Target, a cobalamin adenosyltransferase (possibly a single domain) from candidate phyla bacteria: MKEKVDYSKIKKALEASEKKAAELGIAVSTAIVDQYGDLVGFSRMEGAIKISPKFAISKAYTAGTIGMATADMAAYAGEGKPYQGMTDLFGGELTVIAGGLPVKDGNKLVGGVGVGGSSDVSQDVECAQAALAVLS

Starting binder, an 84-residue minibinder: MTKTYILPYPPETPNGSSYTVIFEYGDLTYRVEIEDEDGDIYMTIYIEAEGEASEEEEEELEEMLEIFLEIIVEQLKRRRRRRR

Predicted complex (target, then binder):
């Protein structure tokens, strides 16, 4: 049985990412996808760079469908690695750029969250972690 | 500070041929309906709440709607493939 999307929890998760970004002095876009990789929530802070929505959505999609943090994906996509060139597959929907986290209910993958907007991708991860804390 | 939100309302089933969202920007609220009729994409925008927006903010809203449309079109393509 598929669970319905909780509108209030989604909005609170987006707000948690935005609060973390403000604390870090950056502006970001945040995306949340369901277990099929379909968008269920998105936000863009004023001043977030124009490419940040696409980064956030790609990171959320990757983590939400693969079930792995996008930062960890780099170990599998490097030269000579099993997934080398994976970012060229599926119309460019996948990314190994840090900032995407899987959302799990126990051991079950139920979605993903992604954040884009900082030149320091560890800050994107911090914002995604803030959103994830609300979602879990 | 003005924030942009895109929130699906109500969530479609994963294999639905349509996608409806609430697009919030300050006091402005749109309901955006996108439907895929066998590869023909139709978009309808309803103003649910009016707000004031500068020329610069209107340009940002247009850019966000274009990005959103691109993403949702791809989602609808994936939904169609799942139904096959």
């Amino acid at each position: 049985m598929k669970e319905k999307v909780d509108y209030s929890k989604i909005k609170k998760a987006l707000e948690a990412s935005e609060k973390k970004a403000a604390e870090l002095g950056i502006a970001v876009s945040t995306a949340i996808v369901d277990q099929y990789g379909d968008l269920v929530g998105f936000s863009r802070m004023e001043g977030a760079i124009k490419i940040s929505p696409k980064f956030a959505i790609s990171k959320a999609y990757t983590a939400g469908t693969i079930g792995m943090a996008t930062a960890d994906m780099a170990a599998y996509a490097g030269e000579g690695k099993p997934y080398q060139g994976m970012t060229d597959l599926f119309g460019g929907e996948l990314t190994v750029i840090a900032g995407g986290l899987p959302v799990k209910d126990g051991n079950k993958l139920v979605g993903g969250v992604g954040v884009g907007g900082s030149s320091d991708v560890s800050q994107d991860v911090e914002c995604a972690q803030a959103a994830l804390a609300v979602l879990s | 500070m003005t924030k942009t939100y895109i929130l699906p309302y109500p969530p479609e089933t994963p294999n639905g041929s349509s996608y409806t969202v609430i697009f919030e920007y300050g006091d402005l609220t749109y309901r955006v309906e996108i439907e895929d009729e066998d590869g023909d994409i139709y978009m309808t925008i309803y103003i649910e709440a009016e707000g004031e927006a500068s020329e610069e903010e209107e340009e940002e809203l247009e850019e966000m709607l274009e990005i959103f449309l691109e993403i949702i079109v791809e989602q609808l393509k994936r939904r169609r493939r799942r139904r096959r």

The binder's first strand paired with the target's strand at Phe42 and Arg44, beside a target helix bearing Tyr7, Lys11, Leu14 and Glu18. The binder's helix covered target Phe42, Pro53 and Ile57, with salt bridges to Asp38, Arg44, Lys50 and Glu93. All structures and outcomes here were computed, not measured.

## Variant 1

With glutamate in place of Lys3, phenylalanine in place of Tyr5 and valine in place of Ile71, predicted binding fell sharply. No reliable complex emerged. Lys3 and Tyr5 had both bonded to target Glu18, which Glu3 would plausibly repel. The starting binder remained the current lead.

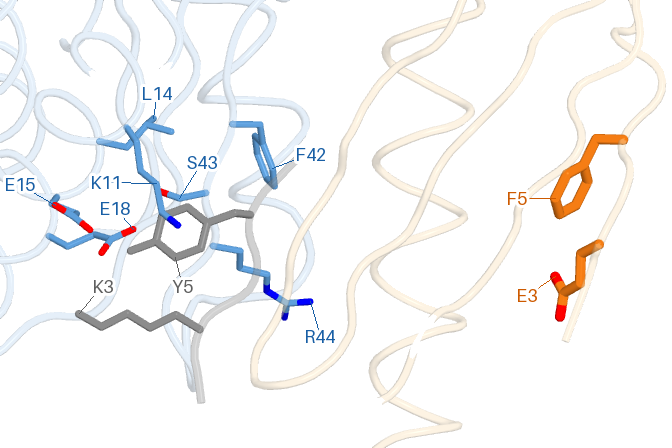
Phe5 and Glu3 overlaid on the earlier pose near target Leu14 and Glu18, with old side chains gray, new ones orange and target residues blue. The close-ups each come from a single predicted structure, whose polar contacts are dashed; the text follows the consensus of the predictions, so the two can differ.

## Variant 2

Phenylalanine in place of Leu7, leucine in place of Pro8 and proline in place of Ser17 improved predicted binding. Leu7 had reached only target Tyr7, while Phe7 also met Ile10, Lys11 and Leu14. Leu8 packed on target Leu39 and Val40 and paired with Val40's backbone, probably using the amide hydrogen that proline lacks. Position 17 stayed off the interface. All three mutations were carried forward.

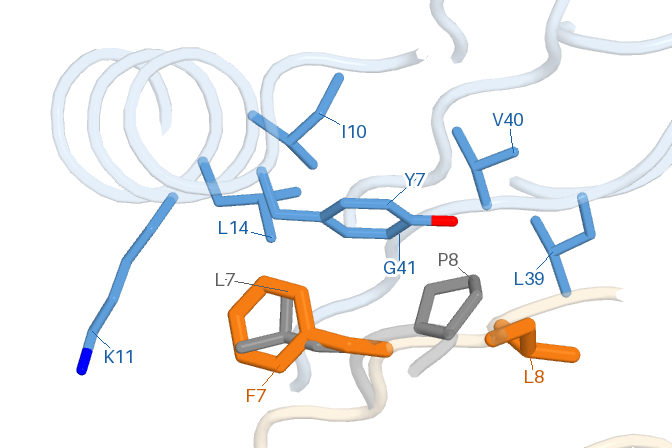
Phe7 and Leu8 with target Tyr7, Ile10, Lys11, Leu14, Leu39 and Val40.

## Variant 3

Introducing valine in place of Met1, aspartate in place of Tyr9 and isoleucine in place of Met64 greatly decreased computed affinity. Val1 still touched target Glu46, but Asp9 gave up the packing on target Tyr7, and Ile64 lost methionine's faint contact with target Phe42 and Arg44. Trading an aromatic ring for a charge may have hurt.

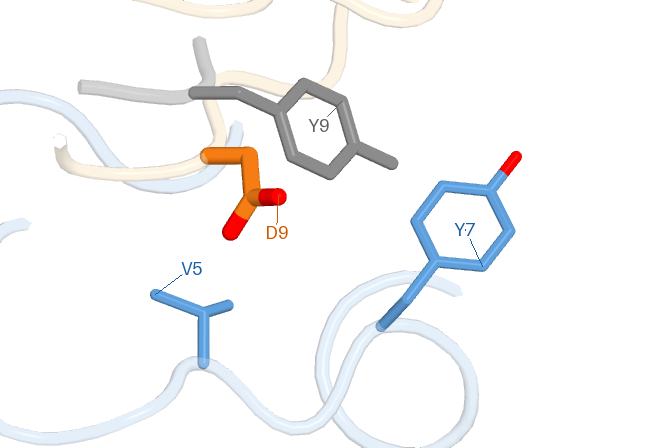
Aspartate in place of Tyr9, near target Val5 and Tyr7.

## Variant 4

With histidine in place of Phe7, methionine in place of Leu8 and valine in place of Phe68, the modelled hold loosened greatly. The binder shifted. His7 left the target's helix, Met8 lost the backbone pairing, and Val68 no longer reached target Leu39, Phe42 or Ile57. These largely nonpolar patches probably needed bulkier hydrophobic partners at 7 and 68.

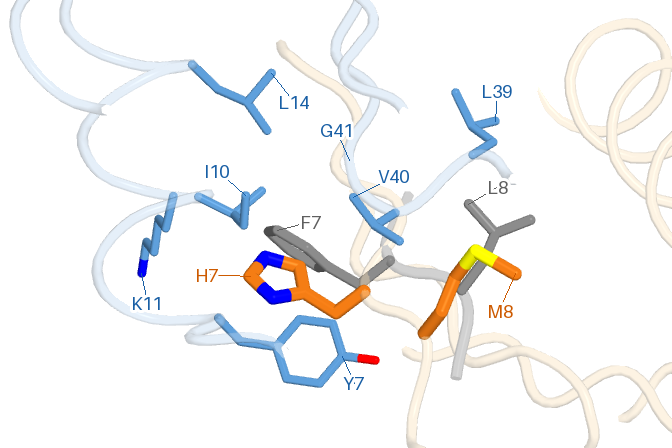
His7 and Met8 near target Tyr7, Leu14, Leu39 and Val40.

## Variant 5

The variant with leucine in place of Thr2, valine in place of Tyr5 and aspartate in place of Glu60 was expected to bind more tightly than the current lead. Leu2's backbone bonded to target Arg44 instead of Glu46, and binder Met1 and Thr4 gained contacts with Arg44. Asp60 bridged target Lys50 as well as Arg44. Val5 only grazed the target, so tyrosine's hydrogen bond to Glu18 appeared dispensable. This became the current lead.

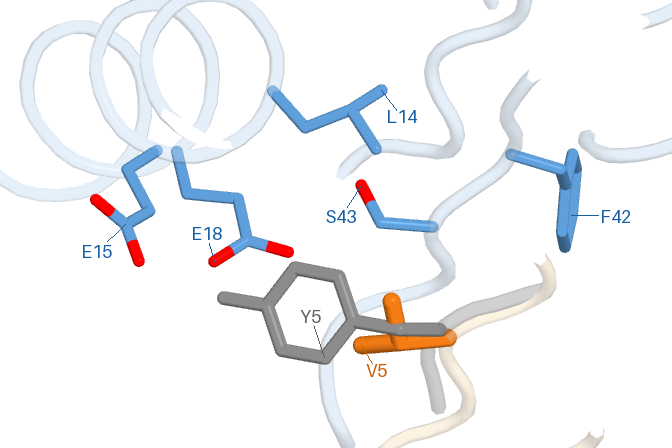
Valine in place of Tyr5, near target Leu14, Glu18 and Ser43.

## Variant 6

Compared with the current lead, the binder carrying histidine in place of Lys3, valine in place of Ile6 and leucine in place of Ile67 gained predicted affinity. His3 replaced the salt bridge to target Glu18 with a hydrogen bond and packing. Val6 and Leu67 kept their predecessors' contacts with target Phe42 and Lys54, respectively. Such modest changes did not clearly explain the gain. All three mutations were kept.

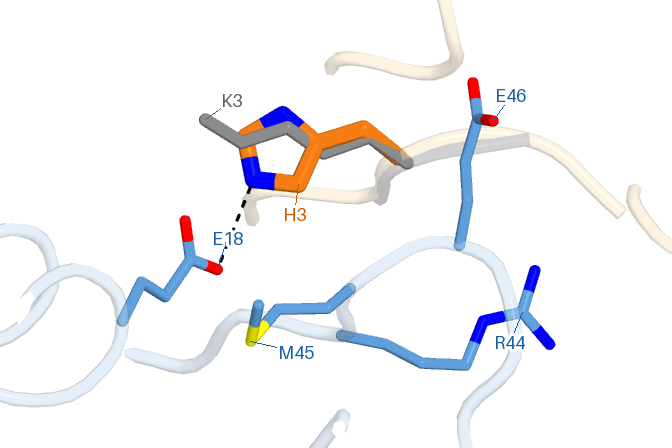
Histidine in place of Lys3, near target Glu18 and Arg44.

## Variant 7

Predicted binding dropped with tyrosine in place of Met1, valine in place of Leu8 and methionine in place of Tyr9. Tyr1 extended beyond target Arg44 to Glu46, Gly47 and Ala48, and positions 8 and 9 kept their partners. The contacts left the loss unexplained.

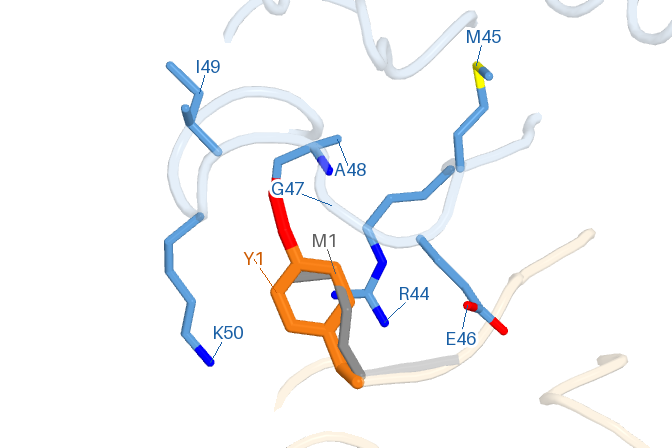
Tyrosine in place of Met1, along target Arg44 to Lys50.

## Variant 8

Glutamate in place of Leu2, tryptophan in place of Tyr25 and leucine in place of Arg78 impaired modelled binding. Contacts at 2 and 25 were unchanged. Leu78 lost arginine's salt bridge to target Asp38 and its packing on Tyr61, a likely cost even though binder Arg79 picked up Asp38.

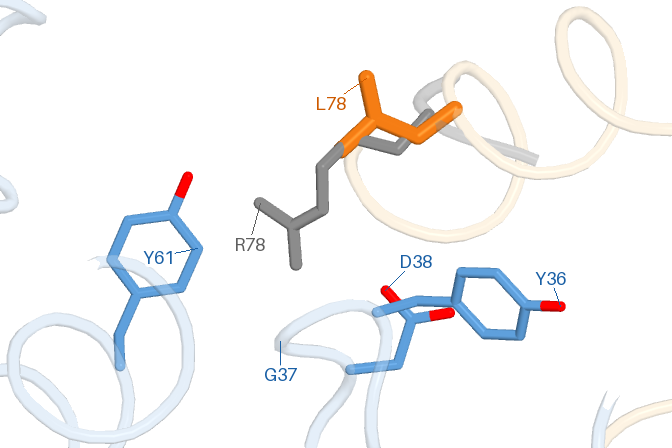
Leucine in place of Arg78, near target Asp38 and Tyr61.

## Variant 9

Introducing tryptophan in place of Leu8, alanine in place of Glu63 and lysine in place of Arg82 decreased computed affinity. Trp8 kept leucine's contacts, although binder Phe7 slipped off target Tyr7. Ala63 could not bridge to target Lys50, and Lys82 lost target Asp38 while only brushing Tyr36. New salt bridges from binder Arg79 apparently did not compensate.

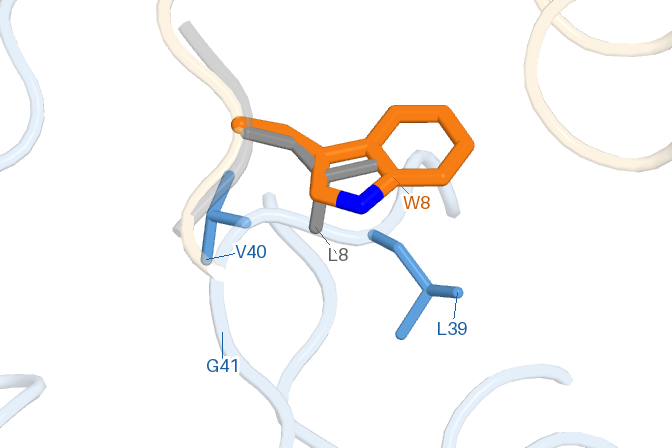
Tryptophan in place of Leu8, beside target Leu39, Val40 and Gly41.

## Variant 10

With isoleucine in place of Phe7 and asparagine in place of both Leu8 and Tyr9, the predicted hold became far weaker. The binder moved, and Ile7 packed only on target Tyr7. Asn8 lost target Leu39 and Val40, Asn9 made no lasting contact, and binder Thr4 unpaired from target Arg44. Losing so much hydrophobic surface probably unseated the strand.

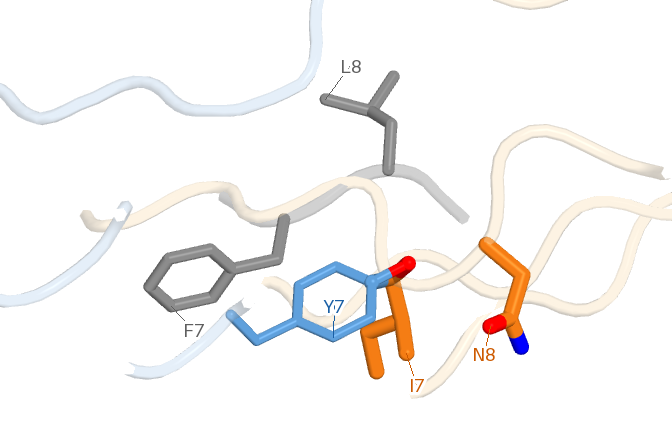
Ile7 and Asn8 near target Tyr7, with the previous binder overlaid on the new pose.

## Variant 11

The variant with leucine in place of both Met1 and Phe7, and isoleucine in place of Arg82, was expected to bind less tightly than the current lead. Leu7 kept target Tyr7 and Lys11 but missed Ile10 and Leu14, suggesting that it underfilled the patch. Leu1 only skimmed target Arg44, and Ile82 lost target Tyr36 and Asp38.

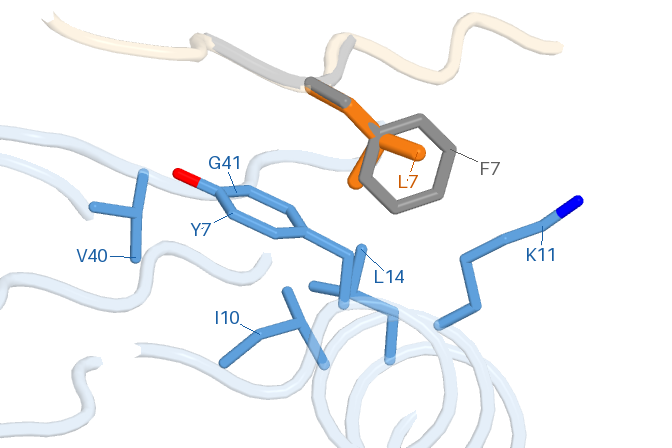
Leucine in place of Phe7, facing target Tyr7, Ile10, Lys11 and Leu14.

## Variant 12

Relative to the current lead, the binder with alanine in place of Leu8, glutamate in place of Asp60 and aspartate in place of Glu63 lost predicted affinity. Ala8 kept the backbone bonds but not the packing on target Leu39 and Val40. Asp63 seemed too short to reach target Lys50. Glu60 still bridged target Arg44, though binder Leu2, Thr4 and Met64 each lost a contact there.

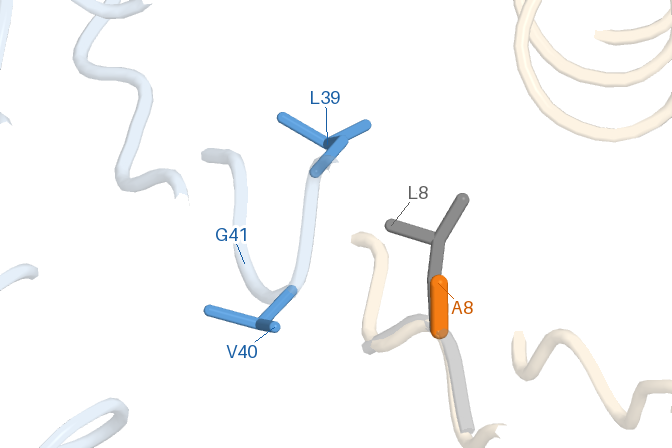
Alanine in place of Leu8, beside target Leu39 and Val40.

## Variant 13

Computed binding declined with tryptophan in place of Phe7, methionine in place of Leu8 and lysine in place of Arg82. Trp7 and Met8 retained their predecessors' partners. Lys82 packed on target Tyr36 but again missed Asp38, which may have contributed, although a poorer fit along the strand was also possible.

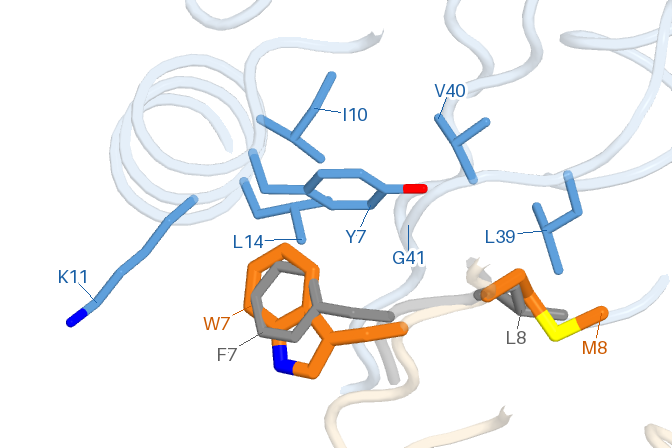
Trp7 and Met8 with target Tyr7, Ile10, Lys11, Leu14, Leu39 and Val40.

## Variant 14

Methionine in place of Leu8, tyrosine in place of Glu63 and alanine in place of Leu67 weakened predicted binding. Met8 stayed paired with target Val40 but stopped packing on it. Uncharged Tyr63 lost the bridge to target Lys50, Ala67 fell short of target Lys54, and binder Met64 left target Pro53. The helix's grip probably suffered.

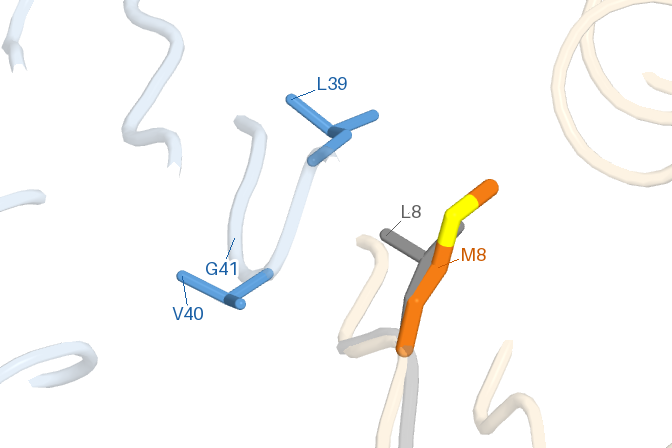
Methionine in place of Leu8, beside target Leu39 and Val40.

## Variant 15

Introducing asparagine in place of Val6, tyrosine in place of Leu8 and aspartate in place of Leu67 cut modelled affinity drastically. No dependable pose was found. The original side chains had packed on target Phe42, Leu39, Val40 and Lys54, so burying polar groups there may have been costly.

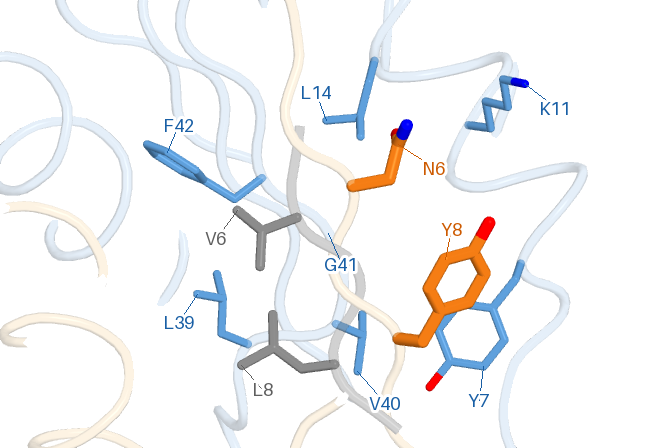
Asn6 and Tyr8 near target Leu39, Val40 and Phe42.

## Variant 16

With leucine in place of Tyr9, methionine in place of Phe68 and glutamine in place of Arg82, the predicted hold loosened. Leu9 still packed on target Tyr7. Met68 kept target Phe42 but lost Leu39, and Gln82 engaged neither target Tyr36 nor Asp38. Either loss could have mattered.

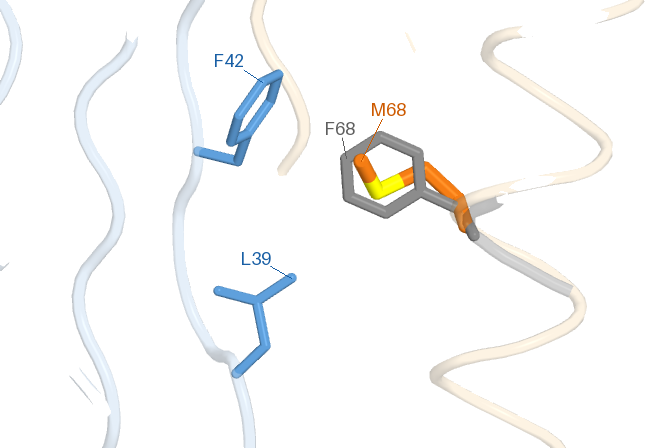
Methionine in place of Phe68, near target Leu39 and Phe42.

## What the predictions favor

Variant 6, which also carried the mutations of variants 2 and 5, was the best design, with a confidently modelled interface and far stronger predicted binding than the start: MLHTVVFLYPPETPNGPSYTVIFEYGDLTYRVEIEDEDGDIYMTIYIEAEGEASEEEEEDLEEMLELFLEIIVEQLKRRRRRRR

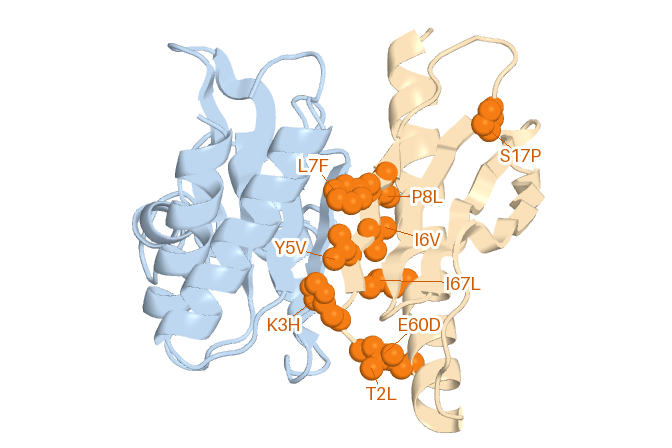
The final complex, with the target pale blue, the binder pale orange and side chains that differ from the start as orange spheres.

Because mutations came in threes, preferences at single positions remained inferences. The predictions favored a binder strand paired through positions 4, 6 and 8 with target Arg44, Phe42 and Val40. Its side chains were best kept hydrophobic at 6 to 9: valine at 6, phenylalanine at 7 against the target's helix, leucine at 8 over target Leu39 and Val40, and tyrosine at 9 on target Tyr7. Histidine at 3 suited target Glu18.

On the binder's helix, they favored nonpolar Met64, Leu67, Phe68 and Ile71, flanked by complementary charges: Asp60 for target Arg44, Glu63 for target Lys50, and Arg78 and Arg82 for target Asp38. They argued against an acid facing target Glu18, proline at 8, small or polar replacements in the hydrophobic patches, and giving up the salt bridges at 63, 78 or 82.